Editing an antibody against a DUF7793 protein

The target is a DUF7793 domain-containing protein from Flavobacteriaceae, possibly a single domain of it. Its site spans helices and loops that mix hydrophobic and charged side chains, and the binder is an antibody Fv. Every structure and every effect on binding described here comes from computation, not experiment.

Target sequence: MVSIENNYAFYKLDGRILYIRYHIGIVITLNAAVKIVADRIRLQDGVSYPALCDIRGVREVHKPARDYLALEGSVLLKAVAFIVENPMSEVLSMFYLKTTKPPVPTQSFQNQRDAERFLTDFL

Starting design: VH: QVQLVQSGAEVKKPGASVKVSCKAFGYLFRFNQFHWVRQAPGQGLEWVGWIFAYNGSTRYAQKFQGRVTMTRDTSISTAYMELSRLRSDDTAVYYCARKFFSGSKDVMSWGQGTMVTVSS VL: DIQMTQSPSSVSASVGDRVTIACQASQYIYHKLNWYQQRPGKAPQLLIYKASTLQSGVPSRFSGSGSGTDFTLTINSLQPEDFATYYCQQSDSPSLTFGGGTKLEIK

Folding the sequences together gives this model.
């Protein structure tokens, strides 16, 4: 069990699944996206994992950040499960899935249990 | 599919260093983890280490700690392995192999190999 | 490091034979095992990944099985081009390791 936190997110790695929870009210600028990805990659130490990404706290993602995350955001990831609950987080996950054509298996879920079940196929 | 082209064969004396290059093509260079694997004549495959082109981070097999340095130059899509204080048992073919970290497939594709001969 | 033990170290067989090669990991690696074929003078080529999934273009006479610590590569109805050395490789750890190899020779 290893975890880190930066100004944008809390990360937890349990040896199987990478858990990321974005802070409430966060606006993801390009600089934020770069830091978010850099800290994740450092935590992963050259090993790919399926990731559970709780984006319910995300208020906005700037266009340069979306472009960066669409390409760099999949590095060292085997699959991604987004946790969504409110209209904004649902809109963000659906927008990402439609416009970026994720390079790894990616789905949205309304609860952690279903997201984890999806990710177990990619351990 | 990324094509990996390695530098040519090298002949070195004991105590010298060798630097082998591995050029990859395409816009995805920074997403690759480049592994170096060597094979002495008649022997099996031996992992030397990796460099992750994204941030330059490295991990080396314990046997090579202190003698190997891996670097990359993203502007020319090239990964490097330098092995110092060479000795005769470093004679081997040195392969670069890349893992592409965007997808569920965790496999390597290989360069053609570089023969390094260390003789007194 | 995760030690990979491969057996046998060599096997003699004839065209048409069925051959089985074993690979054992020193710890649980789930399905994170690959099989490579290396012909003389060539770089290794991927045959099987995730223990049992055939790489595109690999003939169906190759198959892989196992999980956890014990894995098997099977070659049905050997062809002349199958006489090569075979390696297993684990990818569970950041530090990769290979089995010692199995040389498949014509009888």
């Amino acid at each position: 069990m290893v975890s880190i936190e930066n100004n944008y997110a809390f990360y937890k790695l349990d040896g199987r699944i990478l858990y990321i929870r974005y802070h409430i009210g966060i606006v993801i600028t390009l600089n934020a996206a770069v830091k978010i990805v850099a800290d994740r990659i450092r935590l992963q130490d050259g090993v790919s994992y399926p990731a559970l990404c709780d984006i319910r706290g995300v208020r906005e993602v700037h266009k340069p950040a979306r472009d960066y995350l669409a390409l760099e955001g999949s590095v060292l990831l085997k699959a991604v499960a987004f946790i969504v609950e409110n209209p904004m987080s649902e809109v963000l996950s659906m927008f990402y899935l439609k416009t970026t054509k994720p390079p790894v298996p990616t789905q949205s879920f309304q609860n952690q249990r279903d997201a984890e079940r999806f990710l177990t196929d990619f351990l | 599919q990324v094509q990996l082209v390695q530098s040519g064969a090298e002949v070195k004396k004991p105590g010298a260093s060798v630097k082998v290059s591995c050029k990859a093509f395409g816009y995805l260079f920074r997403f690759n983890q480049f592994h170096w694997v060597r094979q002495a004549p008649g022997q099996g495959l031996e992992w030397v280490g990796w460099i992750f082109a994204y941030n330059g981070s490295t991990r080396y097999a314990q046997k090579f700690q202190g003698r190997v340095t891996m670097t990359r130059d993203t502007s020319i899509s090239t990964a490097y392995m330098e092995l110092s204080r060479l000795r005769s048992d470093d004679t081997a073919v040195y392969y670069c192999a890349r893992k592409f970290f965007s997808g569920s497939k965790d496999v390597m594709s290989w360069g053609q190999g570089t023969m390094v001969t260390v003789s007194s | 490091d995760i030690q990979m033990t491969q057996s046998p170290s060599s096997v003699s067989a004839s065209v048409g034979d069925r051959v089985t090669i074993a690979c054992q990991a020193s710890q649980y690696i789930y399905h994170k095992l690959n099989w490579y074929q290396q012909r003389p003078g060539k770089a290794p080529q991927l045959l099987i990944y995730k223990a049992s999934t055939l790489q595109s273009g690999v003939p169906s006479r190759f198959s892989g099985s196992g999980s956890g610590t014990d894995f098997t590569l099977t070659i049905n109805s050997l062809q002349p081009e199958d006489f090569a050395t075979y390696y297993c490789q684990q990818s569970d750890s950041p530090s990769l390791t290979f089995g010692g190899g199995t040389k498949l020779e014509i009888k």

Numbering runs sequentially along each chain, not by an antibody scheme. Binder residues carry VH or VL, and unmarked residues are the target's. Each variant is made from the template, the best design so far.

In CDR-H1, VH F31 rests against the target's L71, E72 and V75, while VH S104 in CDR-H3 grazes K78 and F122. What is the outcome of VH F31H + VH S104V? Predicted binding improves, and this variant becomes the template. VH H31 stays against E72 and V75 and hydrogen-bonds to E72, which loses its bond to VH Y54. VH V104 only brushes K78 and P105. A polar ring plausibly suits this partly acidic patch, though either edit could be responsible.

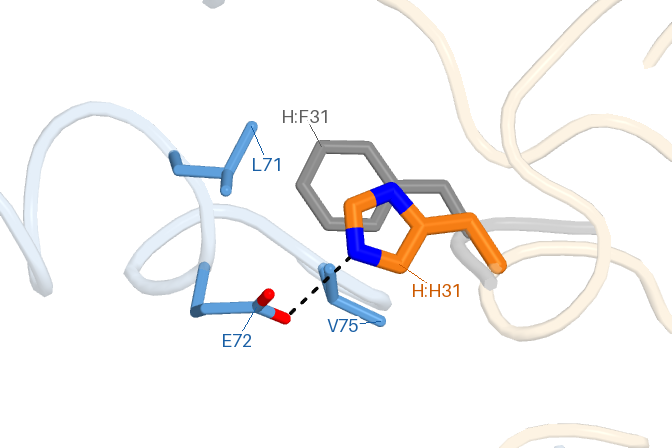
VH F31H, with the old side chain gray, the new one orange, and target L71, E72 and V75 blue. Only one of the repeated predictions is pictured each time, with dashes for its possible hydrogen bonds; a bond that most other predictions lack is treated as absent in the text.

VH L28 in CDR-H1 skims E72, and VH S102 in CDR-H3 has no lasting contact. Is VH L28I + VH S102R a help, a hindrance or neither? A predicted help, so both edits join the template. VH I28 now lies against L71 and VH R102 against P103. The gain may come from this wider footprint, with arginine's long side chain supplying reach.

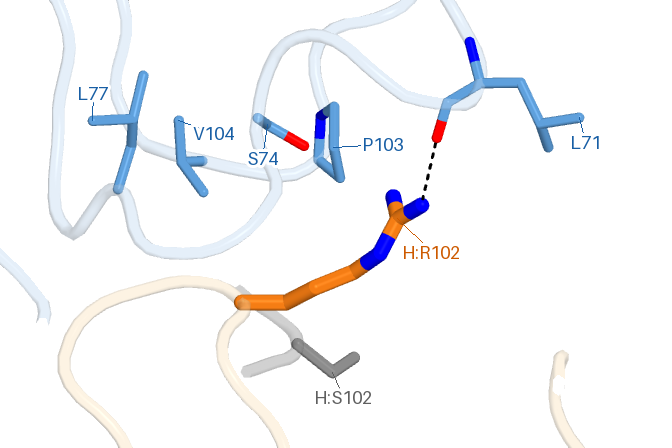
VH S102R near target L71, S74, L77, P103 and V104.

VH F101 in CDR-H3 covers S48 and L76, whereas VL S93 in CDR-L3 has no stable partner. Is VH F101D + VL S93D an upgrade? No, a predicted downgrade. VH D101 makes backbone hydrogen bonds with S48 and L76, VH R102 reaches S74 and V104, and VL D93 stays unengaged. In this setting, the new contacts apparently fail to repay the loss of the ring.

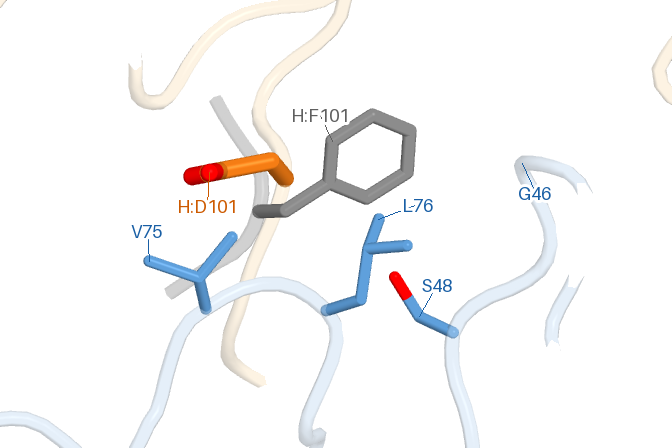
VH F101D near target G46, S48, V75 and L76.

Unlike VH F101 on S48 and L76, neighboring VH F100 and VL I29 in CDR-L1 make no regular contact. Is VH F100Y + VH F101D + VL I29V likely to strengthen binding? No, it is predicted to weaken it. Of the new residues, only VH D101 engages, pairing backbones with L76. VH R102 again finds S74 and V104, but lost hydrophobic contact may outweigh that here.

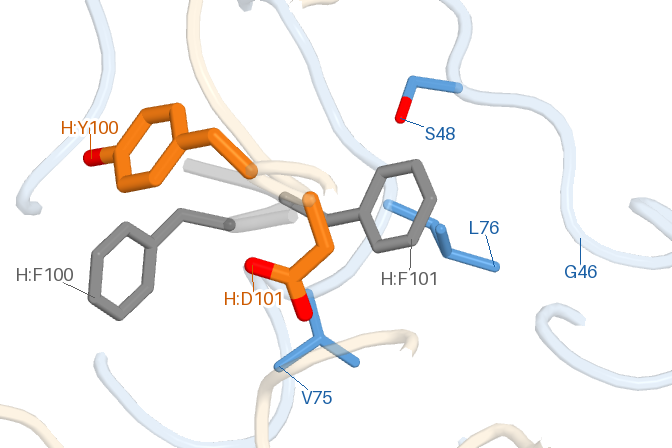
VH F100Y + VH F101D near target S48 and L76.

VH K99 is another CDR-H3 residue without a consistent partner, just ahead of the ring on S48 and L76. How does VH K99L + VH F101D fare against the template? It fares worse in the prediction. Neither new residue holds a contact, suggesting that this stretch of the loop loses its footing.

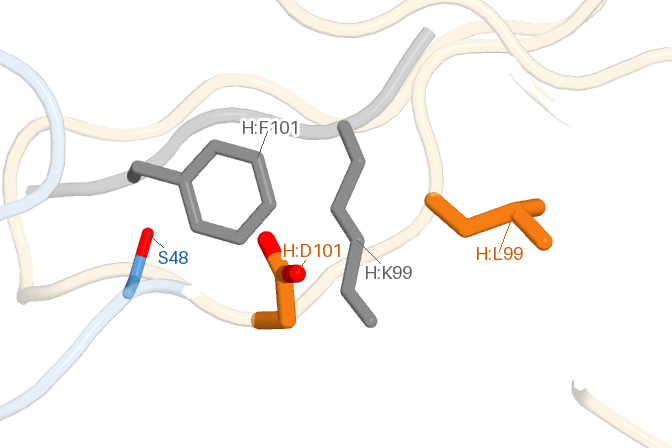
VH K99L + VH F101D near target S48, with the old binder overlaid on the new pose.

VH R59 in CDR-H2 forms a salt bridge with D45, and VL P94 in CDR-L3 leans on V47. With VH R59T + VL P94E, would binding remain the same? No, it is predicted to fall sharply. The bridge disappears, as does the contact of VH W50 with D45. VL E94 still meets V47, and VL gains bonds to R16 and L123. Removing a positive charge and adding a negative one near acidic D45 is the likely cost.

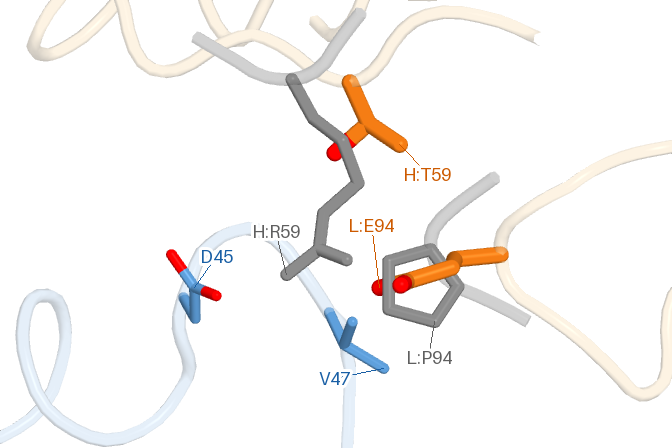
VH R59T + VL P94E near target D45 and V47.

VH W50 in CDR-H2 lies over D45 and G46, as VH F101 does over S48 and L76. What comes of VH W50Q + VH F101Y? Predicted binding is impaired. Tyrosine preserves the ring's contacts and VL Y30 gains a hydrogen bond to R16, but VH Q50 scarcely reaches G46. Losing tryptophan's broad face seems the likelier cause.

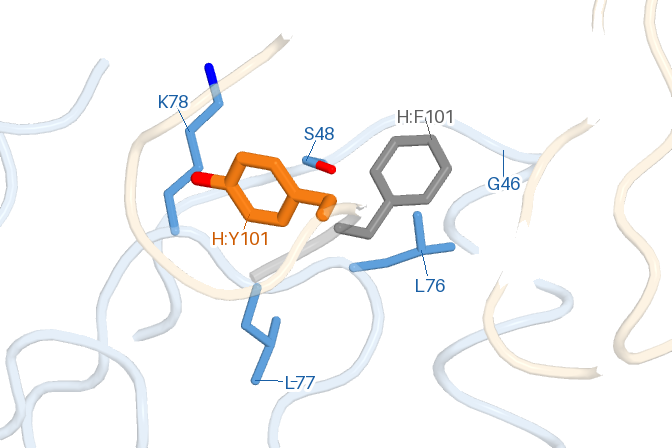
VH F101Y near target G46, S48, L76, L77 and K78.

With VH F101 sitting on S48 and L76 and VL P94 on V47, what is the verdict on VH F101V + VL P94H? Neither help nor hindrance is predicted, so the template stays. VH V101 keeps against L76 and bonds to its backbone, VL H94 touches D45 and V47, and VH R102 adds S74 and V104. These additions may offset the smaller side chain at VH 101.

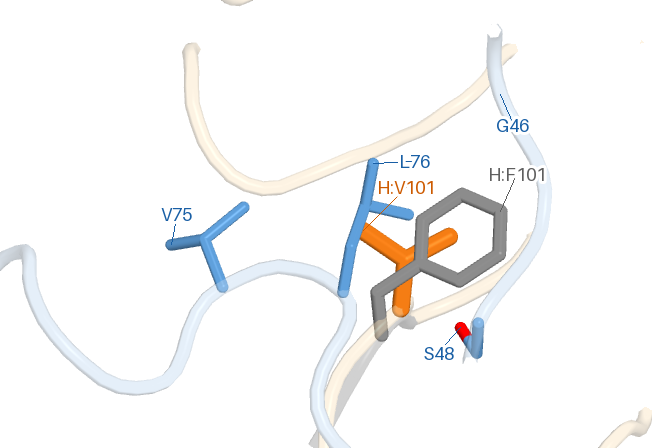
VH F101V near target G46, S48, V75 and L76.

VH R30 in CDR-H1 makes a salt bridge with E72, while VH F101 contacts S48 and L76. Does VH R30G + VH F101H count as an upgrade? No, it is a computed downgrade. VH H101 retains L76 and hydrogen-bonds to S48, but VH G30 offers E72 nothing. The missing charge pair is the more obvious explanation.

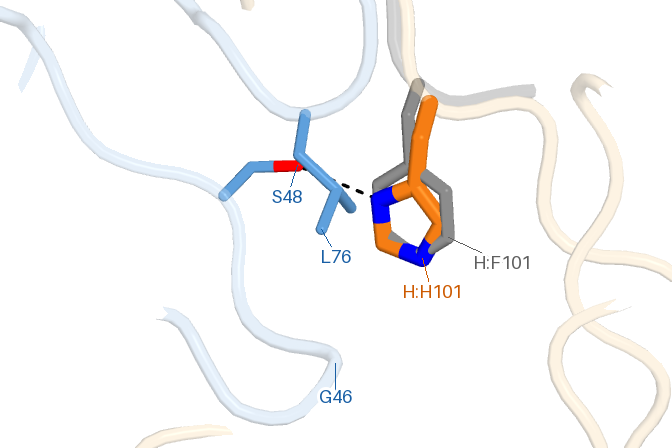
VH F101H near target G46, S48 and L76.

VH H31 nestles against L71, E72 and V75, hydrogen-bonding to E72. VH Y54 in CDR-H2 rests on I41 and V75 and hydrogen-bonds to Y68. Is VH H31E + VH Y54N likely to tighten binding? No, the prediction is far weaker. VH E31 merely grazes L71, and VH N54 hardly reaches I41. Removing both rings probably uncovers the hydrophobic patch, and E72 may repel the glutamate.

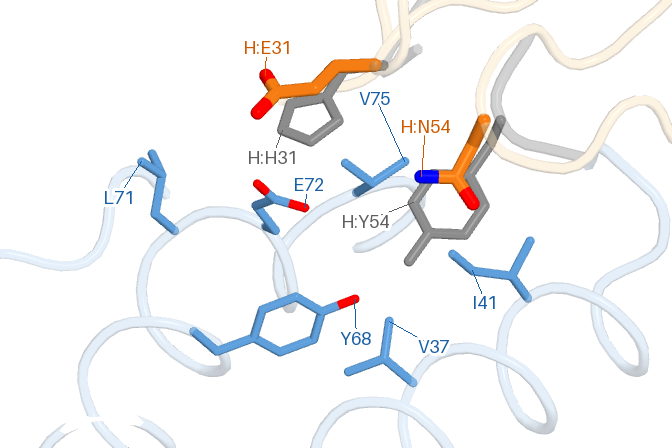
VH H31E + VH Y54N near target I41, Y68, L71, E72 and V75.

VH F52 in CDR-H2 fits against I41, V75 and L76, and VH G103 in CDR-H3 skirts L77, K78 and V104. How does VH F52L + VH G103Y fare? About equally, by prediction, and it is not carried forward. VH L52 only brushes I41 and L76, VH Y103 finds no partner, and VH F101 trades S48 for V75. The thinner contacts do not readily explain the even result.

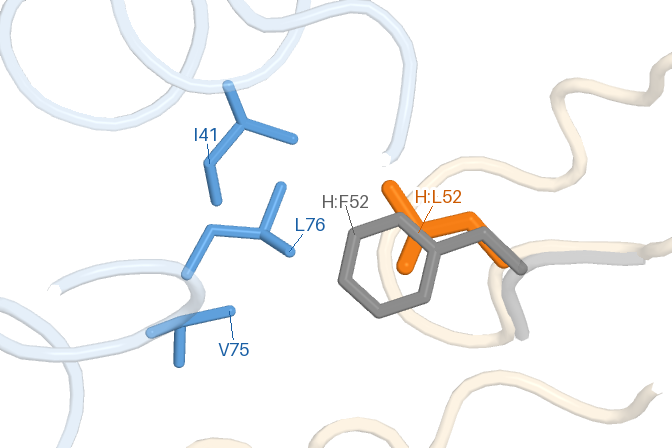
VH F52L near target I41, V75 and L76.

VH W50 covers D45 and G46, while VH G103 lightly meets L77, K78 and V104. If VH W50Y + VH G103A were the only change, would binding hold? No, it is expected to decrease. VH Y50 just skims D45 and G46, VH A103 has no stable contact, and VH V104 leaves F122. Both the smaller ring and a shift in CDR-H3 could contribute.

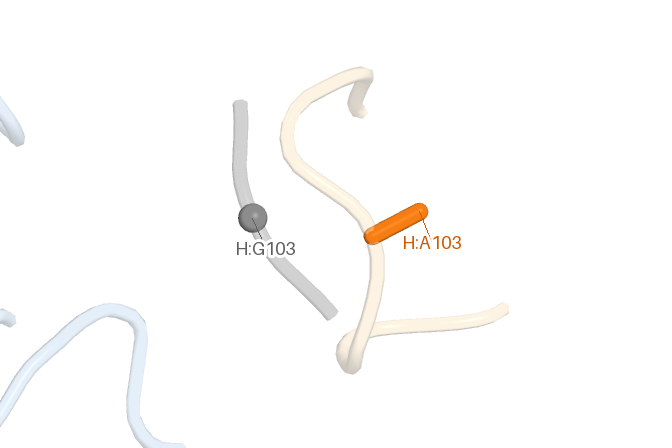
VH G103A, with the old binder overlaid on the new pose and no target residue close enough to draw.

VH F101 rests on S48 and L76, with VL I29 and VL S93 uninvolved. How does VH F101D + VL I29V + VL S93D turn out? Modelled binding is impaired. VH D101 makes a backbone hydrogen bond with S48, and the VL edits add no contact of their own. VH R102 gains S74 and V104, but VH H31 loses its packing against E72 and VL K32 nears the similarly charged R16, which may compound the ring's loss.

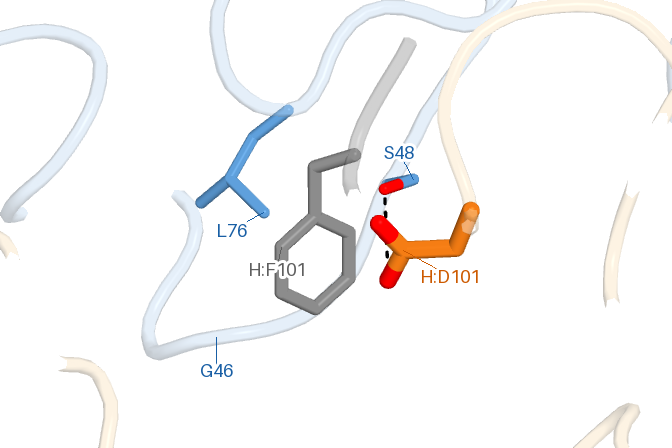
VH F101D near target G46, S48 and L76.

VH N32 in CDR-H1 has no lasting contact, VH F101 covers S48 and L76, and VL K32 in CDR-L1 sits near the like charge of K78. Does VH N32R + VH F101G + VL K32A help, hinder or do neither? It hinders predicted binding. VH R32 and VL A32 are unengaged, and VH G101 only pairs backbones with L76. Having no side chain there may cost more than is won by eased repulsion and a new salt bridge from VL D92 to R16.

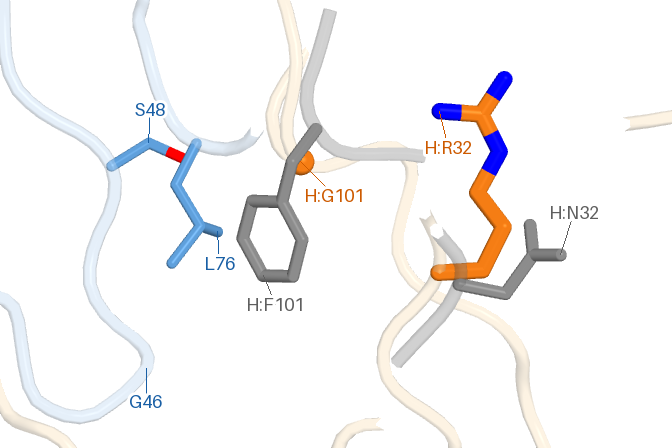
VH N32R + VH F101G near target G46, S48 and L76.

VH R30 and VH R59 form salt bridges with E72 and D45, respectively. Is VH R30G + VH R59Q a step up? No, it is a large predicted step down. Both bridges vanish and nothing replaces them. Together with the earlier variants lacking either arginine, this suggests that these acids favor positive partners.

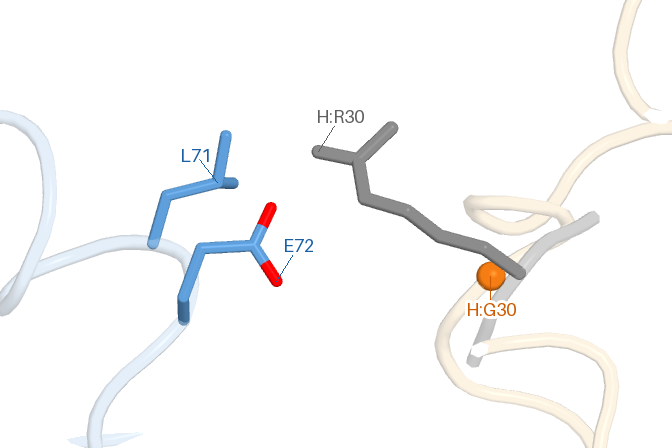
VH R30G near target L71 and E72.

VH Y54 touches I41 and V75 and bonds to Y68, while VL P94 meets V47. Should VH Y54N + VL P94L strengthen binding? No, it is expected to weaken it. VL L94 keeps V47 and VL D92 pairs with R16, but VH N54 is left just brushing I41. Asparagine is probably too short and polar to stand in for tyrosine.

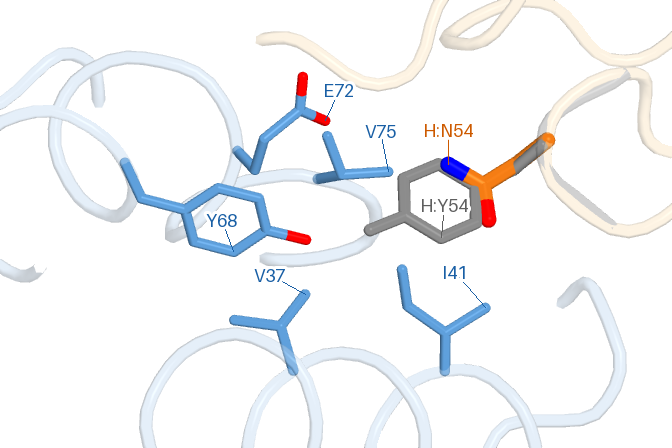
VH Y54N near target V37, I41, Y68, E72 and V75.

In CDR-H1, VH N32 lacks a regular partner and VH Q33 hydrogen-bonds to the backbone of G46, while VH F101 in CDR-H3 lies on S48 and L76. How does VH N32H + VH Q33T + VH F101D compare with the template? It fares better in the prediction and replaces it. VH H32 stays unengaged, VH T33 grazes G46, and VH D101 hydrogen-bonds to S48. VH R102 settles against V104, VH G103 pairs backbones with K78, and VL Y30 bonds to R16, although VH W50 loses D45 and VH Y54 its bond to Y68. Since the other variants with this aspartate fare worse, the CDR-H1 edits may let CDR-H3 sit differently, but no variant separates their effects.

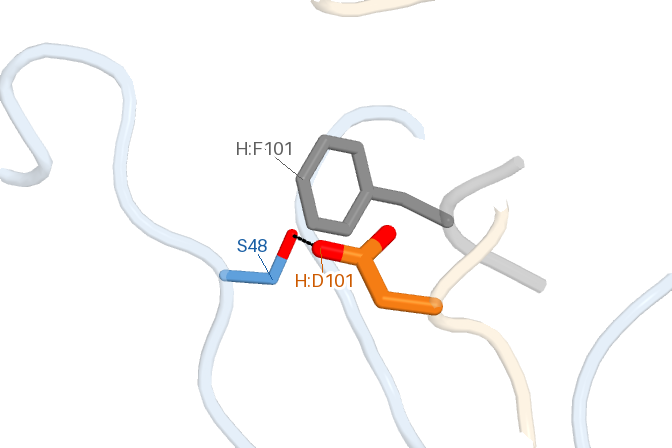
VH F101D near target S48, with the old binder overlaid on the new pose.

This variant is the best overall, with predicted binding far better than the start's and a confidently modelled interface. Its edits, all in VH, are L28I + F31H + N32H + Q33T + F101D + S102R + S104V.

Final design: VH: QVQLVQSGAEVKKPGASVKVSCKAFGYIFRHHTFHWVRQAPGQGLEWVGWIFAYNGSTRYAQKFQGRVTMTRDTSISTAYMELSRLRSDDTAVYYCARKFDRGVKDVMSWGQGTMVTVSS VL: DIQMTQSPSSVSASVGDRVTIACQASQYIYHKLNWYQQRPGKAPQLLIYKASTLQSGVPSRFSGSGSGTDFTLTINSLQPEDFATYYCQQSDSPSLTFGGGTKLEIK

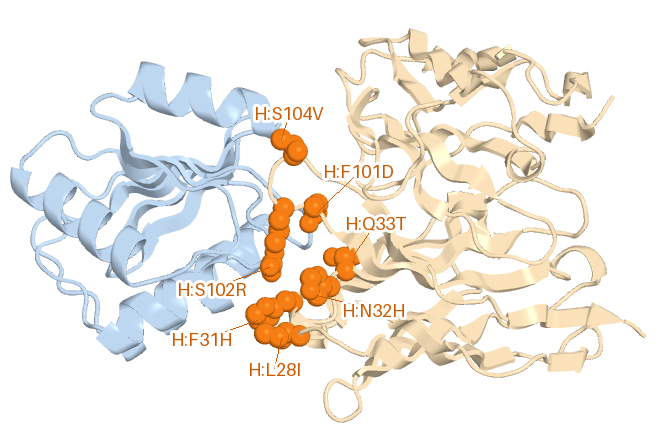
The final complex, with the target pale blue, the binder pale orange, and side chains that differ from the start as orange spheres.

What does this target want from a binder? Because the edits come in groups, each position's role is an inference. The predictions favor arginines at VH 30 and VH 59 for E72 and D45, tryptophan at VH 50 over G46, tyrosine at VH 54 against I41 and V75, and histidine at VH 31 to both pack and hydrogen-bond at E72. They also favor a broad footprint, with VH I28 on L71, VH R102 near P103 and V104, and VH V104 on F122. In the final model, VL Y30 and VL D92 engage R16, and VH F52 covers V75 and L76, though leucine seems tolerated in its place.

VH 101 depends on its surroundings: a hydrophobic side chain on L76 suits the earlier template, while aspartate is favored only alongside VH H32 and VH T33. The predictions argue against removing the salt-bridging arginines, shrinking the rings at VH 50 and VH 54, or placing acids beside D45 and E72.